# Nanobody variants against a Petrosaviidae C2 domain-containing protein

The target, a C2 domain-containing protein from Petrosaviidae (possibly one domain of it): MDGLVGLLKVRVVRGYNLAYRDARGSDPYVVLRLGKQKLKTSVKKRSVNPIWHEELTLSITNPNVPIKLEVFDKDTFSRDDPMGDAEIEVEPLMEVLNMDPENMRNGTVIRSIRPSNRNCLADESQLCWKNGRFIQDVILRLKNVESGEIQLQLQWVQIPGSKK

The starting nanobody: EVQVVESGGGLVQPGGSLRLSCAASGFPFTDRFLLLGWYRQAPGNQHERVAIIVATGTTEYPDSVKGRFTISRDNAKNTGYLQMNSLKSEDTAVYYCATVREDSDGIVEDYWGQGTQVTVSS

Backbone model:
Amino acid sequence: MDGLVGLLKVRVVRGYNLAYRDARGSDPYVVLRLGKQKLKTSVKKRSVNPIWHEELTLSITNPNVPIKLEVFDKDTFSRDDPMGDAEIEVEPLMEVLNMDPENMRNGTVIRSIRPSNRNCLADESQLCWKNGRFIQDVILRLKNVESGEIQLQLQWVQIPGSKK
Amino acid sequence: EVQVVESGGGLVQPGGSLRLSCAASGFPFTDRFLLLGWYRQAPGNQHERVAIIVATGTTEYPDSVKGRFTISRDNAKNTGYLQMNSLKSEDTAVYYCATVREDSDGIVEDYWGQGTQVTVSS
Repeated sequence: MDGLVGLLKVRVVRGYNLAYRDARGSDPYVVLRLGKQKLKTSVKKRSVNPIWHEELTLSITNPNVPIKLEVFDKDTFSRDDPMGDAEIEVEPLMEVLNMDPENMRNGTVIRSIRPSNRNCLADESQLCWKNGRFIQDVILRLKNVESGEIQLQLQWVQIPGSKK
Repeated sequence: EVQVVESGGGLVQPGGSLRLSCAASGFPFTDRFLLLGWYRQAPGNQHERVAIIVATGTTEYPDSVKGRFTISRDNAKNTGYLQMNSLKSEDTAVYYCATVREDSDGIVEDYWGQGTQVTVSS
């Protein structure tokens, strides 16, 4: 695959039970990395259950390369502290490339992915046709940290092939 | 109403250059914008994608035009561009601009112009 396959809209919804980095909690933000792409959410001050509802859009050229997600505590006086990391798998979304949604009912589940030792899922993740869009709901368990989960929603954006 | 309109096509000799414009109206390029693309269609052929620019600024070109064509956009003028250099007879086609954005309900829509003819001939 030599070129742009599509866009992935990553809605960073919220964090749950993130690790403390000082007595009052943490100032978390999320970083997504894919190749040379680096995107960040805003910082949420003094929260271990931050709510972002922020969209970060990545260009996908190789769907077999997972997206790196990292969480950091913003620190004014020193380096930002890591609060865990995970990977977002893109490959499951590739099923939608061959699908025709014209007759698809709202809420149709296309694929369901269960947590395993080979992924970062904290809960069952479903890829659905919802409200005219292919949407995957994801909760990731953070690694390399004592606690924390990140809730995401993924939306695949197809590159148009021709005029309708 | 969202519209895009191409301009800048015409007759040019092999080796020449043209700059196509894609003027958007009914929305600013920065509002729920996902990508802008240039496509071409010669008689008897399917549409060929010849340039893409995404909201983050990343561009993509097929090998047939890489190094000769450059896509850009000017958000202040709400206009996209395709600079075509070193034109060949094989570039003769109707060129279309398309933009992709998300509407207020989260539905992704593509919007296409009517096309502008480019003819490369001696």

The site ran across the target's strands, including L7, K9, E55, Q155 and V157. It was flanked by the target's N-terminal loop, around L4, and its C-terminal tail, from I159 onward. Numbering is sequential along each chain and follows no antibody scheme, and every mutation was in the binder. All structures and binding changes here were computed, and none was measured experimentally.

## The CDRs over the target's strands

The first mutant was E102T in CDR3, where the glutamate had formed a salt bridge with target K9 while lying near the like-charged target E55. Computed binding went up, and this mutant became the incumbent, the design on which further mutations were built. The threonine only grazed target K9, but binder L35, Y39 and D105 picked up contacts with target I159, G161 and R133, respectively. Relief from the neighboring acid was probably worth more than the salt bridge.

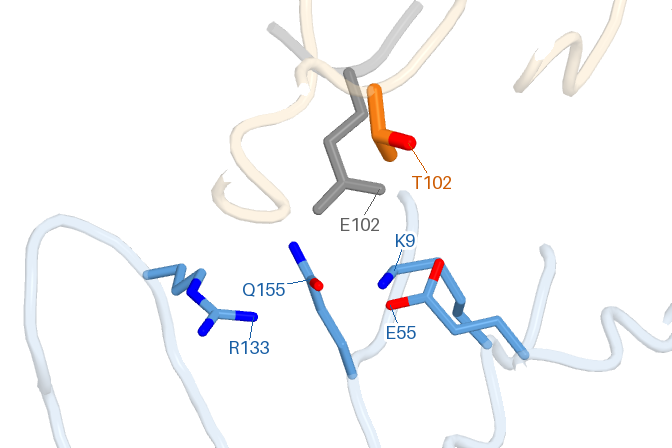
E102T, with the old side chain in gray, the new one in orange, and target K9, E55, R133 and Q155 in blue. Dashes in these pictures mark polar contacts in a single prediction; some don't hold up in repeat predictions, and the text doesn't count them.

V54L lengthened a CDR2 side chain that rested against target L7. The mutant was predicted to bind more weakly, so valine stayed. Leucine met the same residue and found no additional partner, which suggests that the shorter, beta-branched shape fitted better.

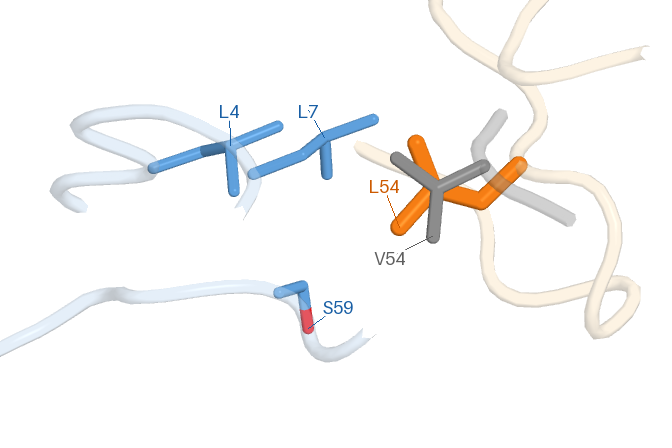
V54L beside target L4, L7 and S59.

Also in CDR2, T56S removed a methyl group from a residue that just brushed target T57. The prediction hardly moved, and the mutation was not kept. Serine made an equally faint contact with target S59, as might be expected at the rim of an interface.

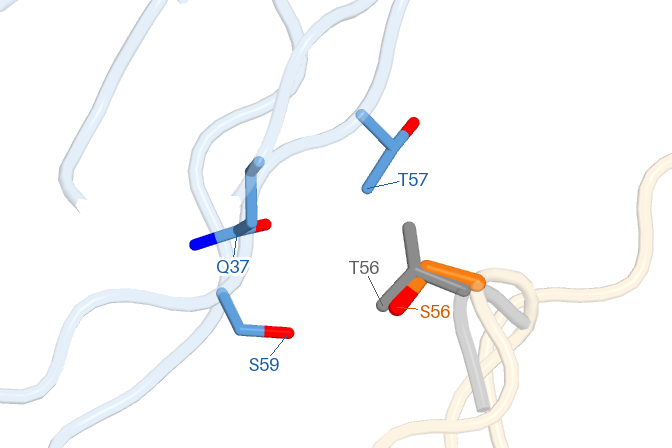
T56S with target Q37, T57 and S59.

In CDR1, F29P replaced a phenylalanine that had no consistent contact with the target. It came out ahead in the prediction and joined E102T in the incumbent. Proline had no lasting contact either, but binder T102 gained a hydrogen bond to target K9, and binder R32 formed a salt bridge with target E55, at the price of approaching the positive charge of target K9. Since proline restricts the backbone, the benefit may have come indirectly through the shape of the loop.

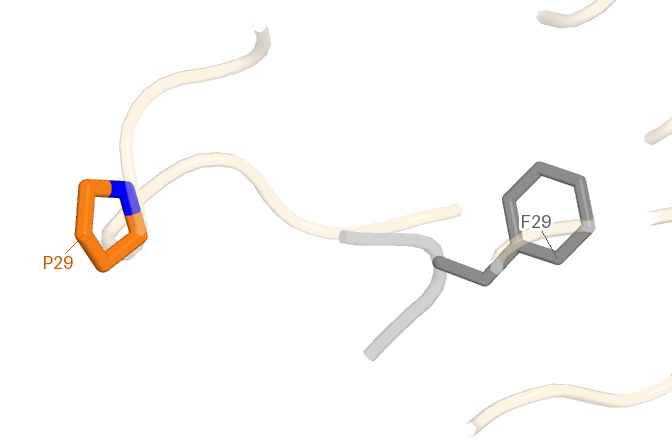
F29P, with the old binder laid onto the new pose and no target residue near enough to draw.

## CDR3 between the strands and the tail

V100W put the largest side chain in place of a valine that lay against target P160. Computed binding fell steeply, and the incumbent stood. The mutant could not be placed reliably on the target, leaving no new contacts to interpret. Most likely there was too little room for an indole beside the tail.

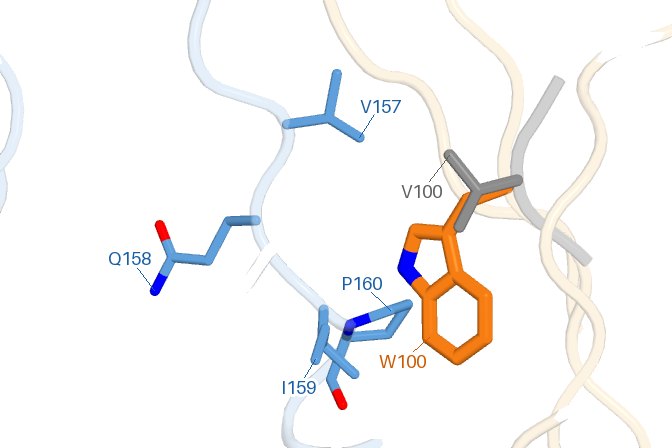
V100W laid onto the earlier design's pose, with target V157, Q158, I159 and P160.

T102F exchanged the threonine, by then hydrogen-bonded to target K9, for an aromatic ring. The calculation strongly disfavored it, and threonine remained. The ring leaned on the lysine but could not replace the hydrogen bond. Binder G106 also traded its backbone bond with target K9 for one with target R133, and binder W112 left target P160. Taken with the glutamate result, this pointed to a preference for a small, polar, uncharged residue.

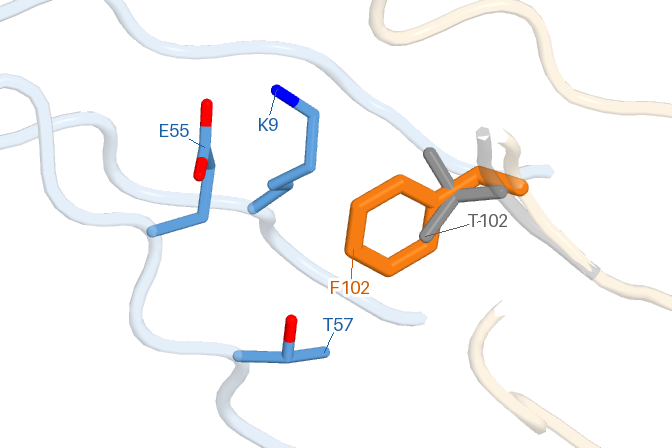
T102F near target K9, E55 and T57.

V108W enlarged a residue whose partner had been target V157. It came out behind in the prediction and was dropped. Yet the tryptophan reached target R133, V157 and Q158, with hydrogen bonds to target R133, Q155 and the backbone of W156. Those contacts did not explain the loss, although accommodating the ring may have strained the loop.

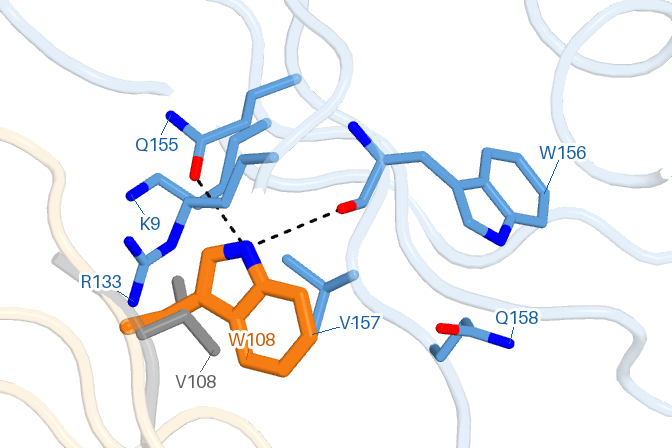
V108W among target K9, R133, Q155, W156, V157 and Q158.

G106M added a side chain to a glycine whose backbone was hydrogen-bonded to target K9. Computed binding went down, so glycine was retained. Methionine lay against target R11, Q153 and Q155, and its backbone bonded to target R133 and Q155 instead of K9. Binder I107 gained contact with target R133, while binder D110 lost target P160. Glycine's flexibility may have allowed a loop position that mattered more than the added surface.

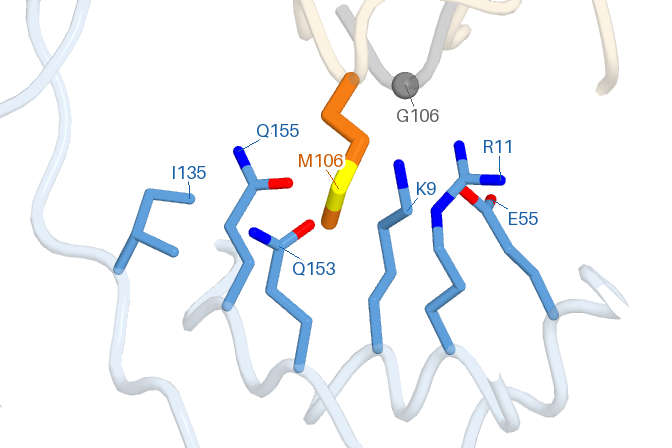
G106M with target K9, R11, Q153 and Q155.

V108K introduced a positive charge at the valine facing target V157. This mutant was predicted to bind far more weakly and was discarded. No trustworthy arrangement of the complex emerged. A lysine would presumably be costly to bury against a hydrophobic partner, and nearby target K9 might have repelled it.

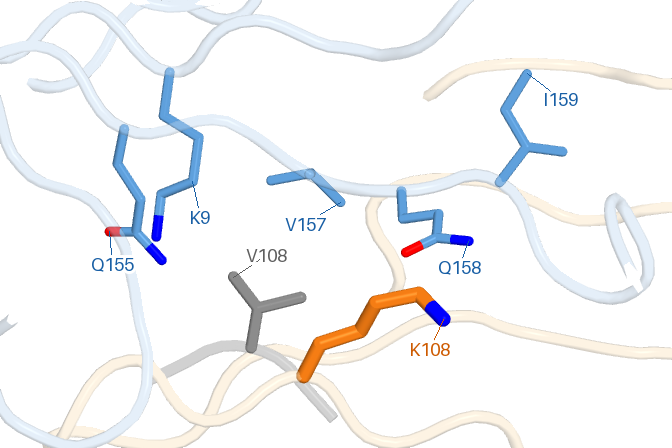
V108K near target K9, Q155 and V157.

## CDR1, CDR2 and the target's N-terminal region

R32K kept the charge of the CDR1 arginine that paired with target E55 and sat close to target K9. Computed binding was essentially unchanged, and arginine stayed. Lysine held no persistent contact, so the lost attraction and lost repulsion may have cancelled, or neither mattered much.

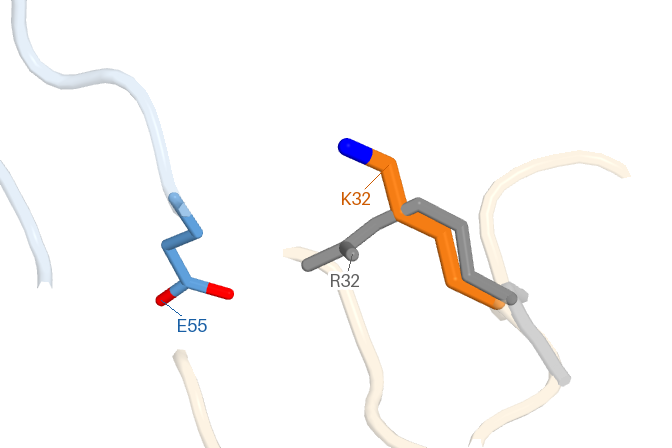
R32K and target E55.

T56S was then tried on the incumbent carrying F29P, in which the threonine lightly touched target S59. The two designs were level in the prediction, and threonine was kept. Serine made the same glancing contact, again suggesting that the methyl group contributed little.

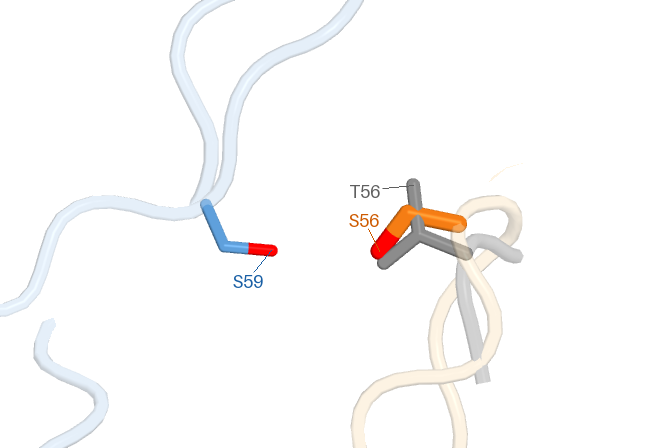
T56S next to target S59.

E60F replaced a CDR2 glutamate that lay against target G3 and L4 and hydrogen-bonded to the latter's backbone. The mutant was predicted to bind much more tightly and became the incumbent, with E102T and F29P retained. The ring settled against target D2 and L4, while binder Y96 and D110 lost contacts with target K163 and P160, respectively. Phenylalanine probably covered the leucine better, and it also removed a negative charge from the vicinity of the aspartate.

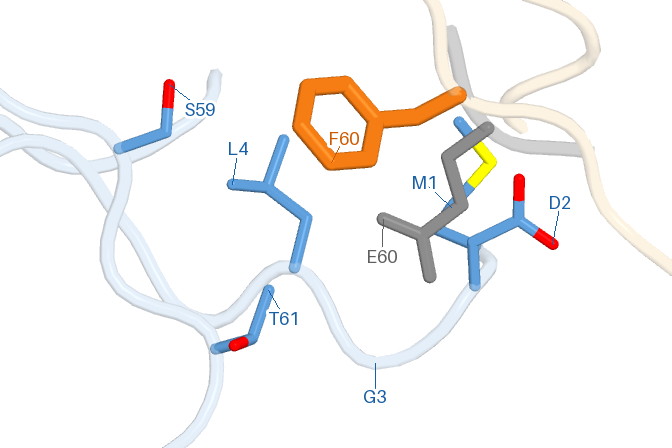
E60F with target M1, D2, G3 and L4.

L35R placed arginine at a CDR1 position that touched both target L7 and P160. It finished far behind in the prediction, and leucine was kept. The binding geometry was too uncertain to read. The leucine had linked nonpolar groups on a strand and on the tail, where a long, charged side chain would probably lose its water without compensation.

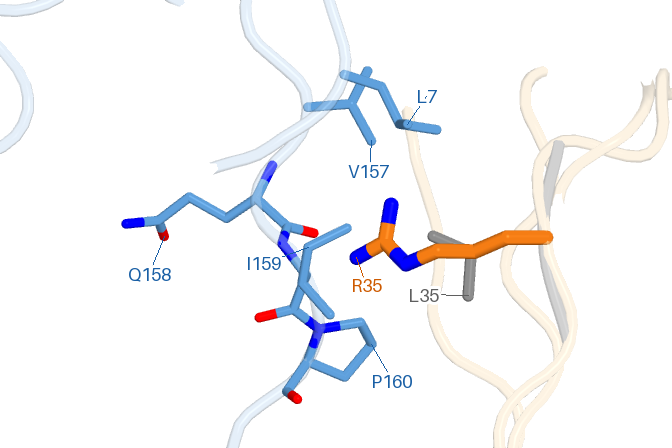
L35R laid onto the earlier design's pose, with target L7, V157, I159 and P160.

## Around target V157 and L4

V108I added a single carbon to the CDR3 valine resting on target V157. The calculation showed no clear preference, so the incumbent was unchanged. Isoleucine kept that contact and reached target Q155. Elsewhere, gains such as binder V54 against target L7 came with losses, including contacts from binder T102 and G106 to target K9. Given the tryptophan and lysine results, a modest, branched hydrophobic residue seemed to suit this position.

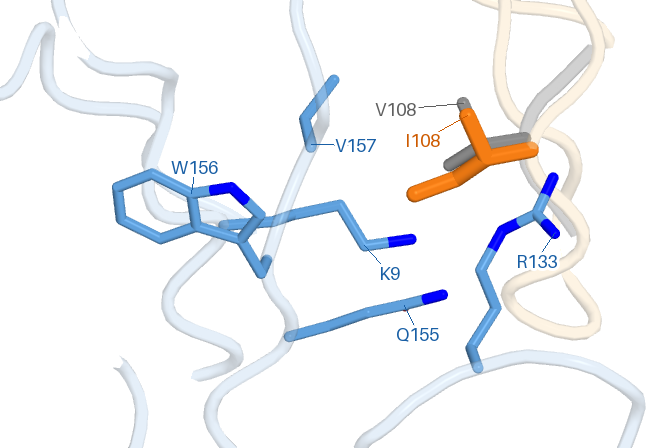
V108I among target K9, R133, Q155, W156 and V157.

F60N substituted a small amide for the ring lying on target D2 and L4. Computed binding dropped sharply, and phenylalanine stayed. Asparagine hydrogen-bonded to the aspartate and still touched the leucine, but binder I52 lost its contact with target L4. Because a neutral polar residue also fared poorly, the benefit of phenylalanine probably came from nonpolar bulk as well as any effect of removing the charge.

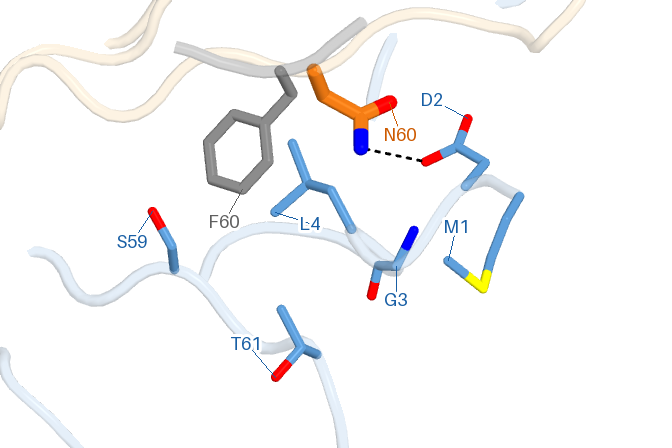
F60N with target M1, D2, G3 and L4.

## The edges of CDR3

D110I made a hydrophobic residue of an aspartate that only skimmed target P160. Predicted binding stayed about where it was, and the mutation was not carried forward. Isoleucine made fuller contact with the proline and binder Y96 regained target K163, but binder Y39 lost target G161. The contacts along the tail seemed to have been redistributed with little net effect.

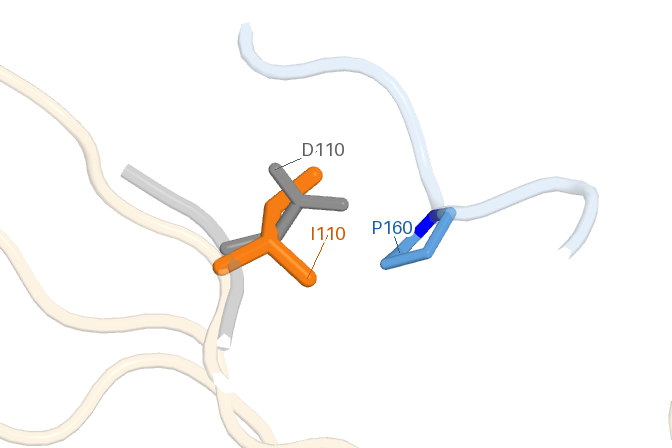
D110I beside target P160.

I107Y altered a residue in marginal contact with target N131 and R133. The calculation neither favored nor disfavored it, leaving isoleucine in place. Tyrosine lay against both residues and hydrogen-bonded to the backbone of target N131. Such peripheral contacts may have done little more than replace those with water.

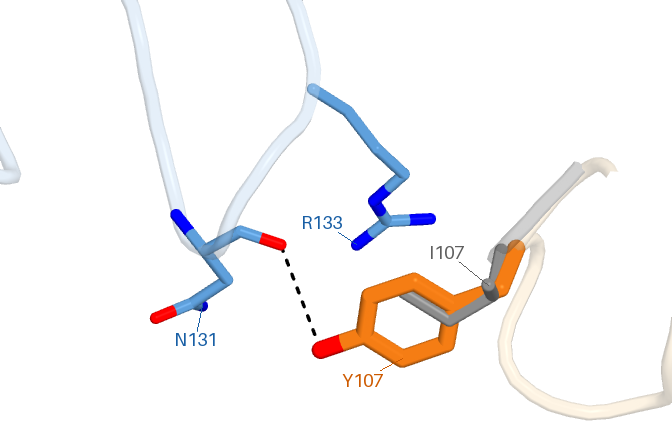
I107Y with target N131 and R133.

## The whole interface

The best design carried F29P, E60F and E102T. It was predicted to bind far more tightly than the start, and its interface was modelled with confidence.

Its sequence: EVQVVESGGGLVQPGGSLRLSCAASGFPPTDRFLLLGWYRQAPGNQHERVAIIVATGTTFYPDSVKGRFTISRDNAKNTGYLQMNSLKSEDTAVYYCATVRTDSDGIVEDYWGQGTQVTVSS

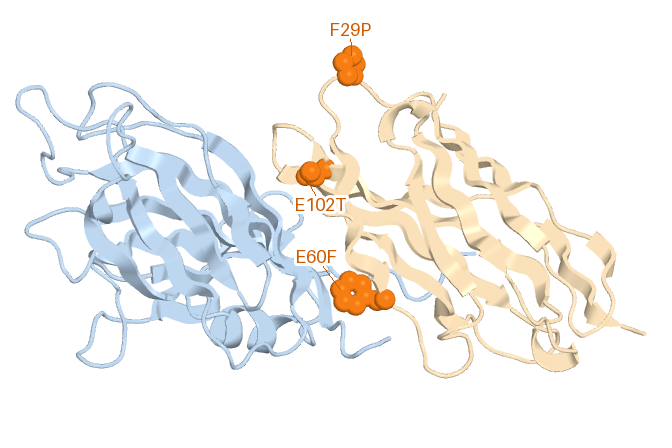
The final complex, with the target in pale blue, the binder in pale orange, and the side chains that differ from the start as orange spheres.

The predictions favored a closely fitted hydrophobic center, with binder L35 against target L7 and P160, V100 against target P160, and valine or isoleucine at 108 against target V157. At binder position 60, beside target D2 and L4, phenylalanine was strongly preferred to glutamate or asparagine. Binder framework residues Y39, H47, R49 and W112 lined the target's tail, although no mutant tested their importance.

Near target K9 and E55, the calculation favored a small, neutral, polar residue, threonine, at binder position 102. It also preferred proline at 29 and glycine at 106, perhaps for loop shape. The substitutions tried at binder positions 32, 56, 107 and 110 made little difference.

The changes to avoid in the binder, according to the predictions, were positive charge at 35 or 108, large aromatic rings at 100, 102 or 108, and longer side chains at 54 or 106. Extra contacts alone were a poor guide to computed binding, and added bulk was rewarded only at position 60, against the target's N-terminal loop.